Side-chain substitutions in a minibinder against ScpB

The target is the SMC-Scp complex subunit ScpB from Spirochaetia.

Target sequence: MESDKSDLKGLVEALLFLSGEPLKLASIAKSVECEKHEARELLDELILDYQEKNGGFVLKEVAGAYLFVTNEKYSEILAKLFKEKKREQLSRSSLDTLAIIAYKQPITLSEIDEIRGVSSRAMVTSLISKKLVKPVGNKEVPGRPALYGTTKDFLLHFGLNKLSDLPTPVEVKELKFENLDDLIENGQE

Starting binder sequence: MSKLLLKIMAAYVYVREKASEGKGDSEEFAEALRELDFLYDEYVNRGSPEELARMLEEFVERFLQ

Structure prediction before any mutation:
């Protein structure tokens, strides 16, 4: 049971790099064969190490999962370098459908169709295949249609810790994407 | 990035909420959706974060106030 803390920390770091996808605390702890509280301590140290280094990558925790991401200070430059590559995206119809599910869940397909005014089955199927939406039960009415809701992968995709972090109407109306000075470092005056 | 996408997603919901309140007509609702579609297209095509933020702020003022 005695592990060199430095060796475990390095193993956790390597696991996160090799995985290339978000890993939950419990999964990390199991993989490196340590207790959850030990894994959390190592992860907290790694988060601080990468923050202090302020290099090309940082370690983020989102919805109880951990992943390396590029440092935000390079996002503009990296976007330029890879300008011809589009963001991974949903179709406009799928995003609209996902929004309805996120805010109105649990919800049936027919209820989604009523809100959208058009058939949404293809969009729901696509969202399920992308693991953003899942069945969460059945509505207790004749036919017992499936109810849909969002997944934990949805939370990770949008950088939310929990579903209640979705913007409220007030938060949307108070959008404060300000002038250039807030987005550009040259506003030092 | 995902923060901006999240607010675009929320805007789609709140356009429909406003339409269901009976304010504005079907033309205003359709225009709002077209503006959101354009904004989302710019997001997908890696439009300037500054411009996207400005576009979304203008959208909110025009359609969600």
């Amino acid at each position: 049971m005695e592990s060199d803390k430095s060796d475990l920390k390095g193993l956790v770091e390597a696991l996160l790099f090799l995985s290339g996808e978000p890993l939950k605390l419990a999964s990390i702890a199991k993989s490196v064969e340590c207790e959850k509280h030990e894994a959390r301590e190592l992860l907290d140290e790694l988060i601080l190490d990468y923050q202090e280094k302020n290099g090309g990558f940082v370690l983020k925790e989102v919805a109880g999962a951990y992943l390396f991401v590029t440092n935000e200070k390079y996002s503009e430059i990296l976007a330029k370098l890879f300008k011809e590559k589009k963001r991974e995206q949903l179709s406009r119809s799928s995003l609209d459908t996902l929004a309805i599910i996120a805010y109105k869940q649990p919800i049936t397909l027919s209820e989604i169709d009523e809100i959208r005014g058009v058939s949404s089955r293809a969009m729901v199927t696509s969202l399920i295949s992308k693991k953003l939406v899942k069945p969460v039960g059945n509505k207790e009415v004749p036919g017992r249609p499936a109810l849909y809701g969002t997944t934990k992968d949805f939370l990770l995709h949008f950088g939310l810790n929990k579903l209640s972090d979705l913007p409220t109407p007030v938060e949307v109306k108070e959008l404060k994407f300000e002038n250039l000075d807030d987005l550009i470092e040259n506003g030092q005056e | 990035m995902s923060k901006l996408l999240l607010k675009i997603m929320a805007a789609y919901v709140y356009v429909r909420e406003k339409a269901s309140e009976g304010k504005g007509d079907s033309e205003e609702f359709a225009e709002a959706l077209r503006e959101l579609d354009f904004l989302y297209d710019e997001y997908v095509n890696r439009g300037s974060p500054e411009e996207l933020a400005r576009m979304l702020e203008e959208f909110v003022e025009r359609f969600l106030q």

All structures and binding effects described here are computed predictions, and none has been measured.

The first variant makes the substitution K3→R in helix 1 of the binder, where the lysine has no steady contact with the target. The change is expected to help. The arginine keeps the positive charge and finds no steady partner in this model either, although binder L64 gains a backbone hydrogen bond to target K173. The contacts offer no clear explanation for the gain. This variant becomes the parent sequence.

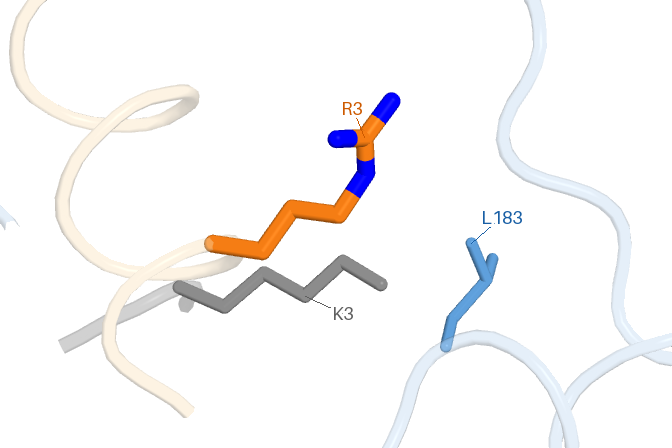
K3→R is shown near target L183, with the old side chain in gray, the new one in orange and target residues in blue. These views use one predicted model apiece and draw its polar contacts as dashes; only those that persist from model to model count as bonds in the text.

R46→G alters a binder loop residue that lies against target R87, placing two positive charges close together. Predicted binding stays about the same. Glycine removes both the repulsion and the side-chain packing, and it makes a backbone hydrogen bond to R87. These effects may cancel, and the parent sequence keeps R46.

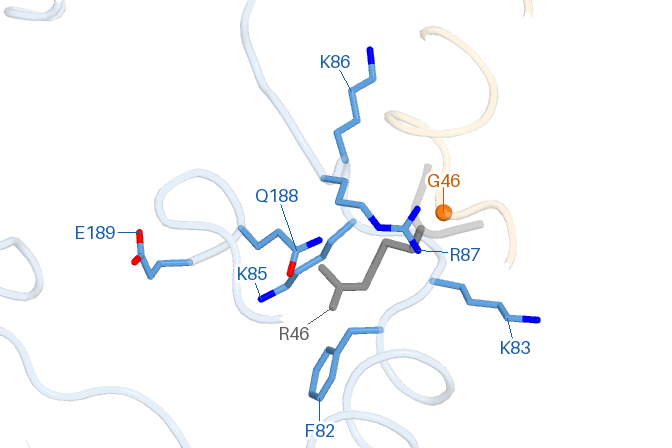
R46→G is shown with target residues including K85, K86 and R87.

K7→I/R16→Y changes two positions in helix 1. Binder K7 only grazes target E171 and L175. Binder R16 forms a salt bridge with target D96 and a hydrogen bond to the backbone of I115, but it also lies near the like charge of R116. Together the substitutions are expected to help. I7 packs against target P167 and L175, while Y16 hydrogen-bonds to D96 and rests against I100, I115 and R116. A better hydrophobic fit at position 7 and relief of repulsion at position 16 are both plausible, though their shares cannot be separated. Both substitutions join R3 in the parent sequence.

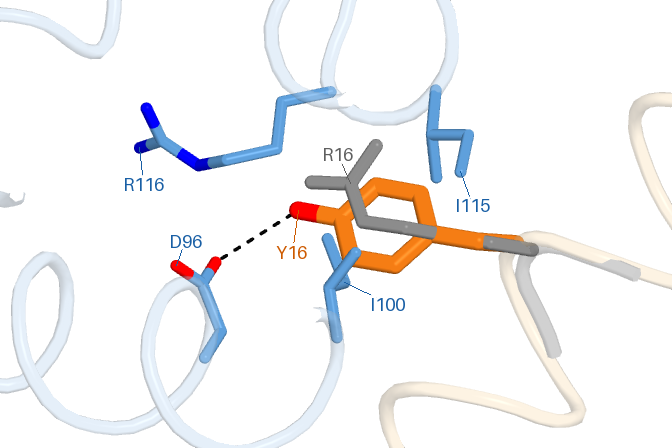
R16→Y is shown with target D96, I100, I115 and R116.

I7→F puts an aromatic ring in place of the isoleucine that touches target P167 and L175. Little change in binding is expected. The ring retains both contacts and also reaches target E171, V172 and L183. The site appears to have room for a larger hydrophobic group without rewarding it, so I7 stays.

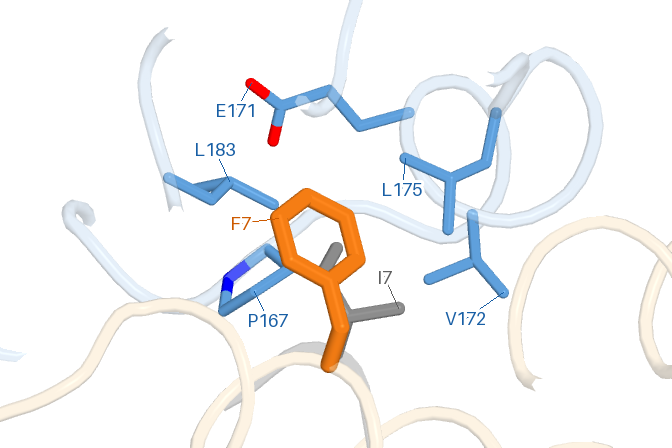
I7→F is shown with target P167, E171, V172, L175 and L183.

In helix 3, binder E57 lies against target L175 and F177 and hydrogen-bonds to the backbone of F177. The substitution E57→N is expected to be neutral. The shorter, uncharged asparagine keeps only the packing against F177, while binder L64 gains contacts with target V172 and K173. The glutamate's hydrogen bond seems dispensable, but the variant offers no advantage and is set aside.

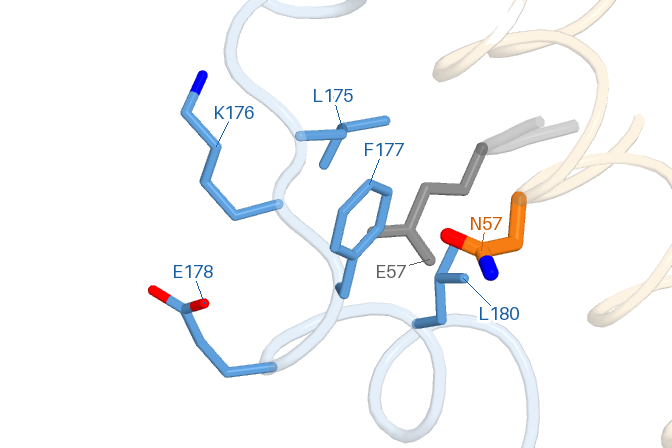
E57→N is shown with target residues including L175, K176 and F177.

Y43→V replaces a helix 2 tyrosine that packs against target R87 and E88 and makes a backbone hydrogen bond to R87. This is expected to hurt greatly. Valine has no steady target contact, and the losses spread: binder V44 loses its backbone hydrogen bond with R87, Y40 leaves target E88, and L5 leaves target L95. The large ring probably holds this target loop in a position that neighboring binder residues also depend on. The parent sequence keeps Y43.

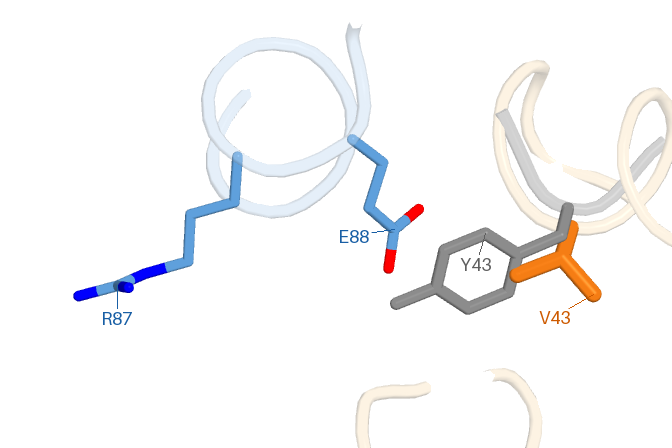
Y43→V is shown with target R87 and E88.

The variant L6→R/M55→E introduces two charges. Binder L6 sits against the hydrophobic target residues F158, L160 and P167, whereas M55 in helix 3 has no steady contact with the target. The pair is expected to hurt and is dropped. R6 still touches L160 and P167 but trades packing against F158 for a hydrogen bond to its backbone, and E55 finds no partner. A charged group may suit this nonpolar patch poorly, although an effect of E55 on the binder's own fold cannot be excluded.

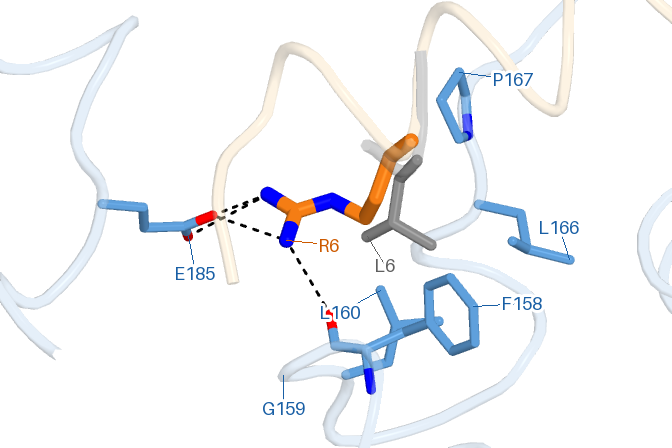
L6→R is shown with target residues including F158, L160 and P167.

S2→L/L6→R combines the same substitution at that hydrophobic patch with a change at binder S2, which only brushes target G187 and Q188. This combination, too, is expected to hurt. L2 packs against target Q188 and E189, and R6 now adds a salt bridge with target E185 but again gives up the packing against F158. In both variants containing R6, binder M9 also loses contact with target L98. The shared arginine is the likely cause, though it is never tested alone. The parent sequence is unchanged.

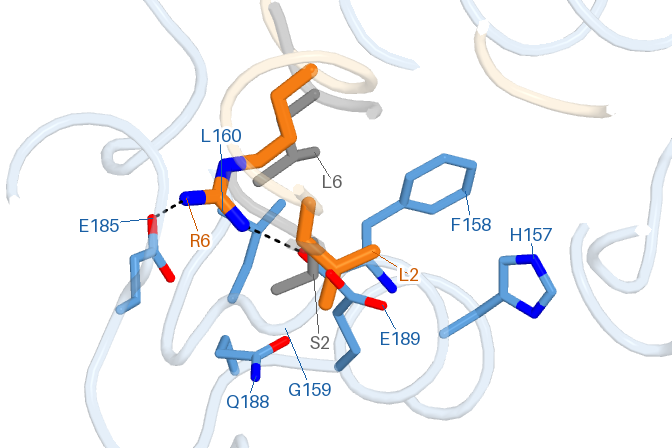
S2→L/L6→R is shown with target residues including F158, L160, E185, Q188 and E189.

S20→E/E57→V changes a helix 1 serine with no steady target contact, along with the glutamate that touches target L175 and F177. The pair is expected to make little difference. E20 barely reaches target I115, and V57 packs along L175, K176 and F177 without the former hydrogen bond. As with asparagine, the result suggests that position 57 need not be acidic. Neither substitution is kept.

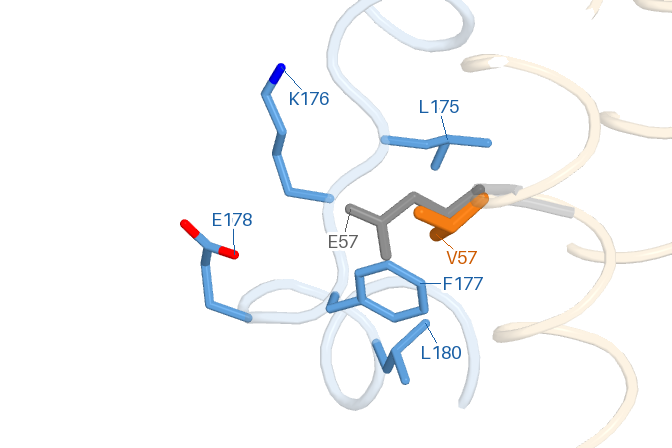
E57→V is shown with target residues including L175, K176 and F177.

Binder L4 rests against target L183, and L4→I exchanges it for its isomer. No clear effect on binding is expected. Isoleucine only skims target I184, and binder I7 and E50 lose their contacts with target P167 and I184, respectively. The packing around position 4 appears to contribute little, and the leucine remains.

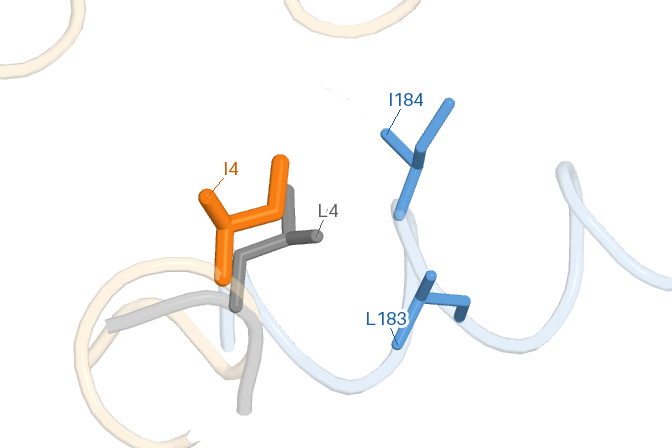
L4→I is shown with target L183 and I184.

L4→V shortens the same side chain beside target L183. Again the predicted binding is about level with that of the parent sequence. Valine keeps the L183 contact, while elsewhere binder R46 swaps a hydrogen bond to the backbone of target K85 for a salt bridge with E84. Position 4 seems to accept any of these aliphatic residues, and L4 is retained.

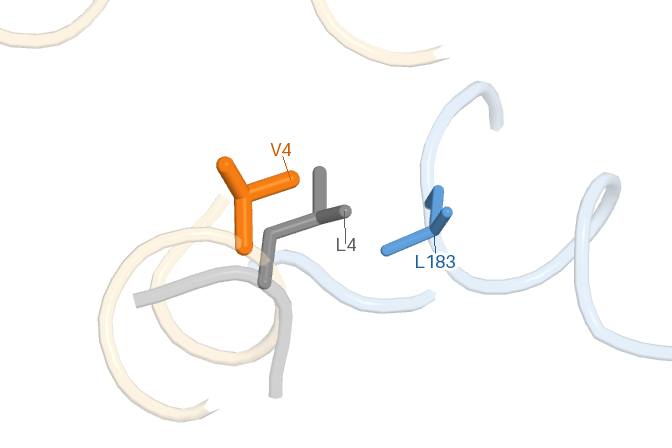
L4→V is shown with target L183.

I7→L/Y43→V alters both the isoleucine against target P167 and L175 and the tyrosine against target R87 and E88. The variant is expected to hurt severely. L7 preserves the contacts of isoleucine, but V43 again has no steady partner, and binder L5 and Y40 both lose target E88. Because Y43→V causes a large predicted loss by itself, it is probably responsible here too. The variant is discarded.

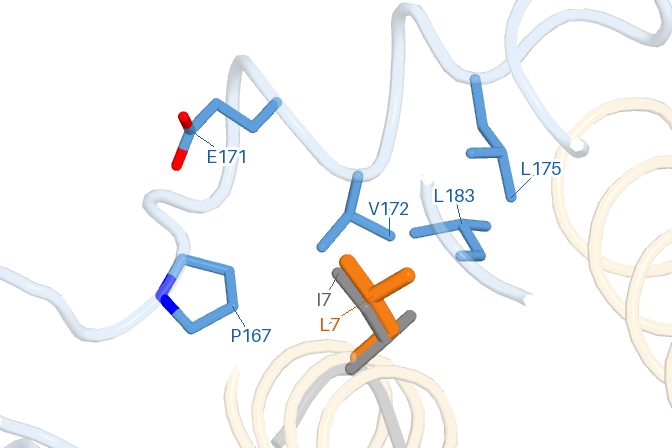
I7→L is shown with target residues including P167 and L175.

One helical turn from Y43, binder Y40 packs against target E88, L90, R92 and L95 and hydrogen-bonds to the backbone of L90. Y40→S is expected to hurt a great deal. Serine touches only R92, and binder V44 loses both its packing against target K86 and its backbone hydrogen bond with R87. Although serine also has a hydroxyl, it presumably lacks the reach and surface needed to support the target loop. Y40 stays in the parent sequence.

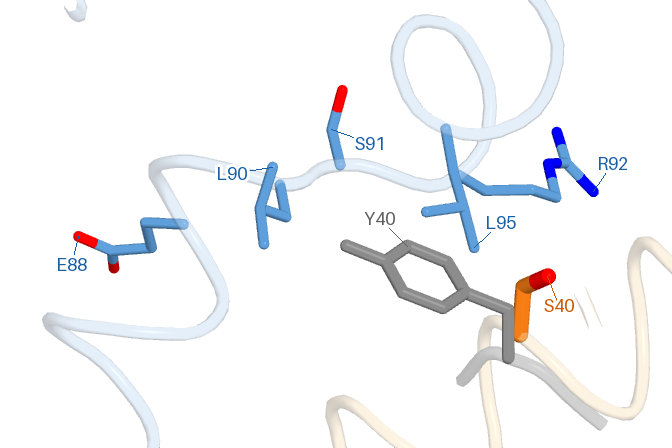
Y40→S is shown with target E88, L90, S91, R92 and L95.

Y12→I/V60→S replaces a helix 1 tyrosine that touches target L95 and D96 and a helix 3 valine that touches target V172 and K173. The net effect is expected to be negligible. I12 keeps both of the tyrosine's partners, while S60 hydrogen-bonds to the backbone of V172 and K173 and contacts L175. Each new residue may be an adequate stand-in, or a gain at one site may mask a loss at the other. The pair is not carried forward.

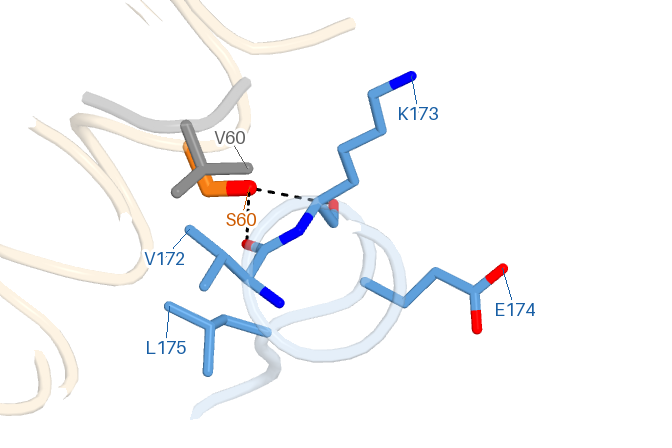
V60→S is shown with target V172, K173, E174 and L175.

L33→K/V44→Q makes two positions in helix 2 polar. Binder L33 has no steady target contact, and V44 packs against target K86 and shares a backbone hydrogen bond with R87. Binding is expected to remain much as it is. K33 forms a salt bridge with target D96, and Q44 keeps the valine's contacts while adding hydrogen bonds to the backbone of target E88 and L90. These polar interactions may only repay the cost of displacing water, and the parent sequence stands.

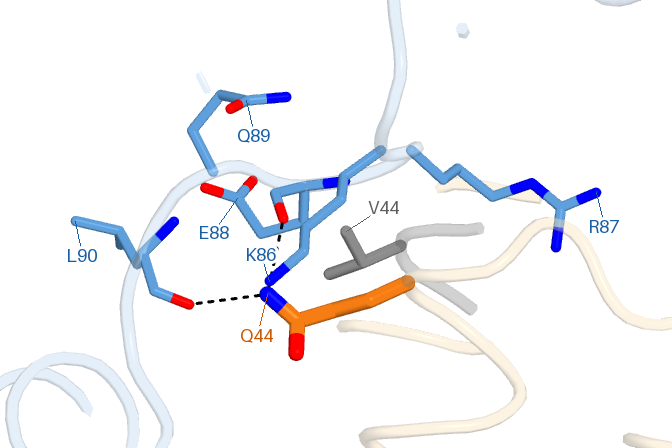
V44→Q is shown with target K86, R87, E88, Q89 and L90.

S2→E/R3→N changes the start of helix 1. Binder S2 lightly touches target G187 and Q188, and in the model of the current parent sequence R3 forms a salt bridge with target E171 and packs against L183. The two substitutions are expected to hurt. E2 makes only glancing contacts with target H157, F158 and G187, while N3 touches L183 and hydrogen-bonds to its backbone but loses the salt bridge. The shift toward negative charge may be unfavorable near the acidic end of the target, though neither substitution can be blamed alone. The variant is not adopted.

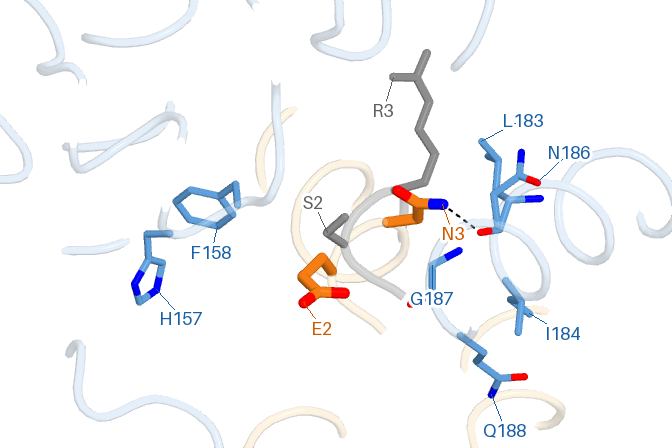
S2→E/R3→N is shown with target residues including H157, F158, L183 and G187.

The best design carries K3→R/K7→I/R16→Y. It is expected to bind far better than the starting binder, and its interface is predicted with confidence.

Final binder sequence: MSRLLLIIMAAYVYVYEKASEGKGDSEEFAEALRELDFLYDEYVNRGSPEELARMLEEFVERFLQ

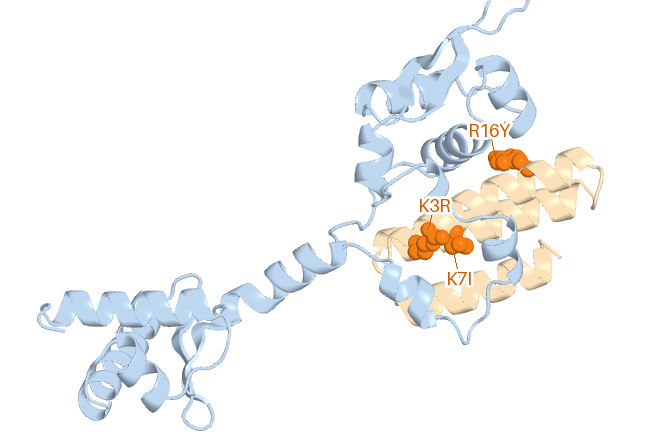
The final complex is shown with the target in pale blue, the binder in pale orange and the substituted side chains as orange spheres.

The predictions most clearly favor keeping the tyrosines at binder positions 40 and 43, against the target stretch from R87 to L95. A small side chain at either position causes a large predicted loss and disturbs neighboring contacts.

Along helix 1, the models favor hydrophobic side chains. Binder L5, L6 and M9 share target F158, with L5 and M9 also covering L95, although positions 5 and 9 are not varied here. Arginine at position 6 appears best avoided, even when it finds a salt bridge. At position 7, isoleucine and phenylalanine serve about equally against target P167 and L175. The favored design pairs I7 with an uncharged tyrosine at position 16, which can hydrogen-bond to target D96 without repelling R116. Arginine is preferred to lysine at position 3, and replacing it with asparagine alongside a glutamate at position 2 is disfavored.

Binder positions 4, 46 and 57 tolerate the substitutions tried, and extra polar contacts from positions 33 and 44 bring no predicted gain. Overall, the predictions favor a binder that preserves its aromatic support for the target loop and meets the target's nonpolar patches with nonpolar side chains.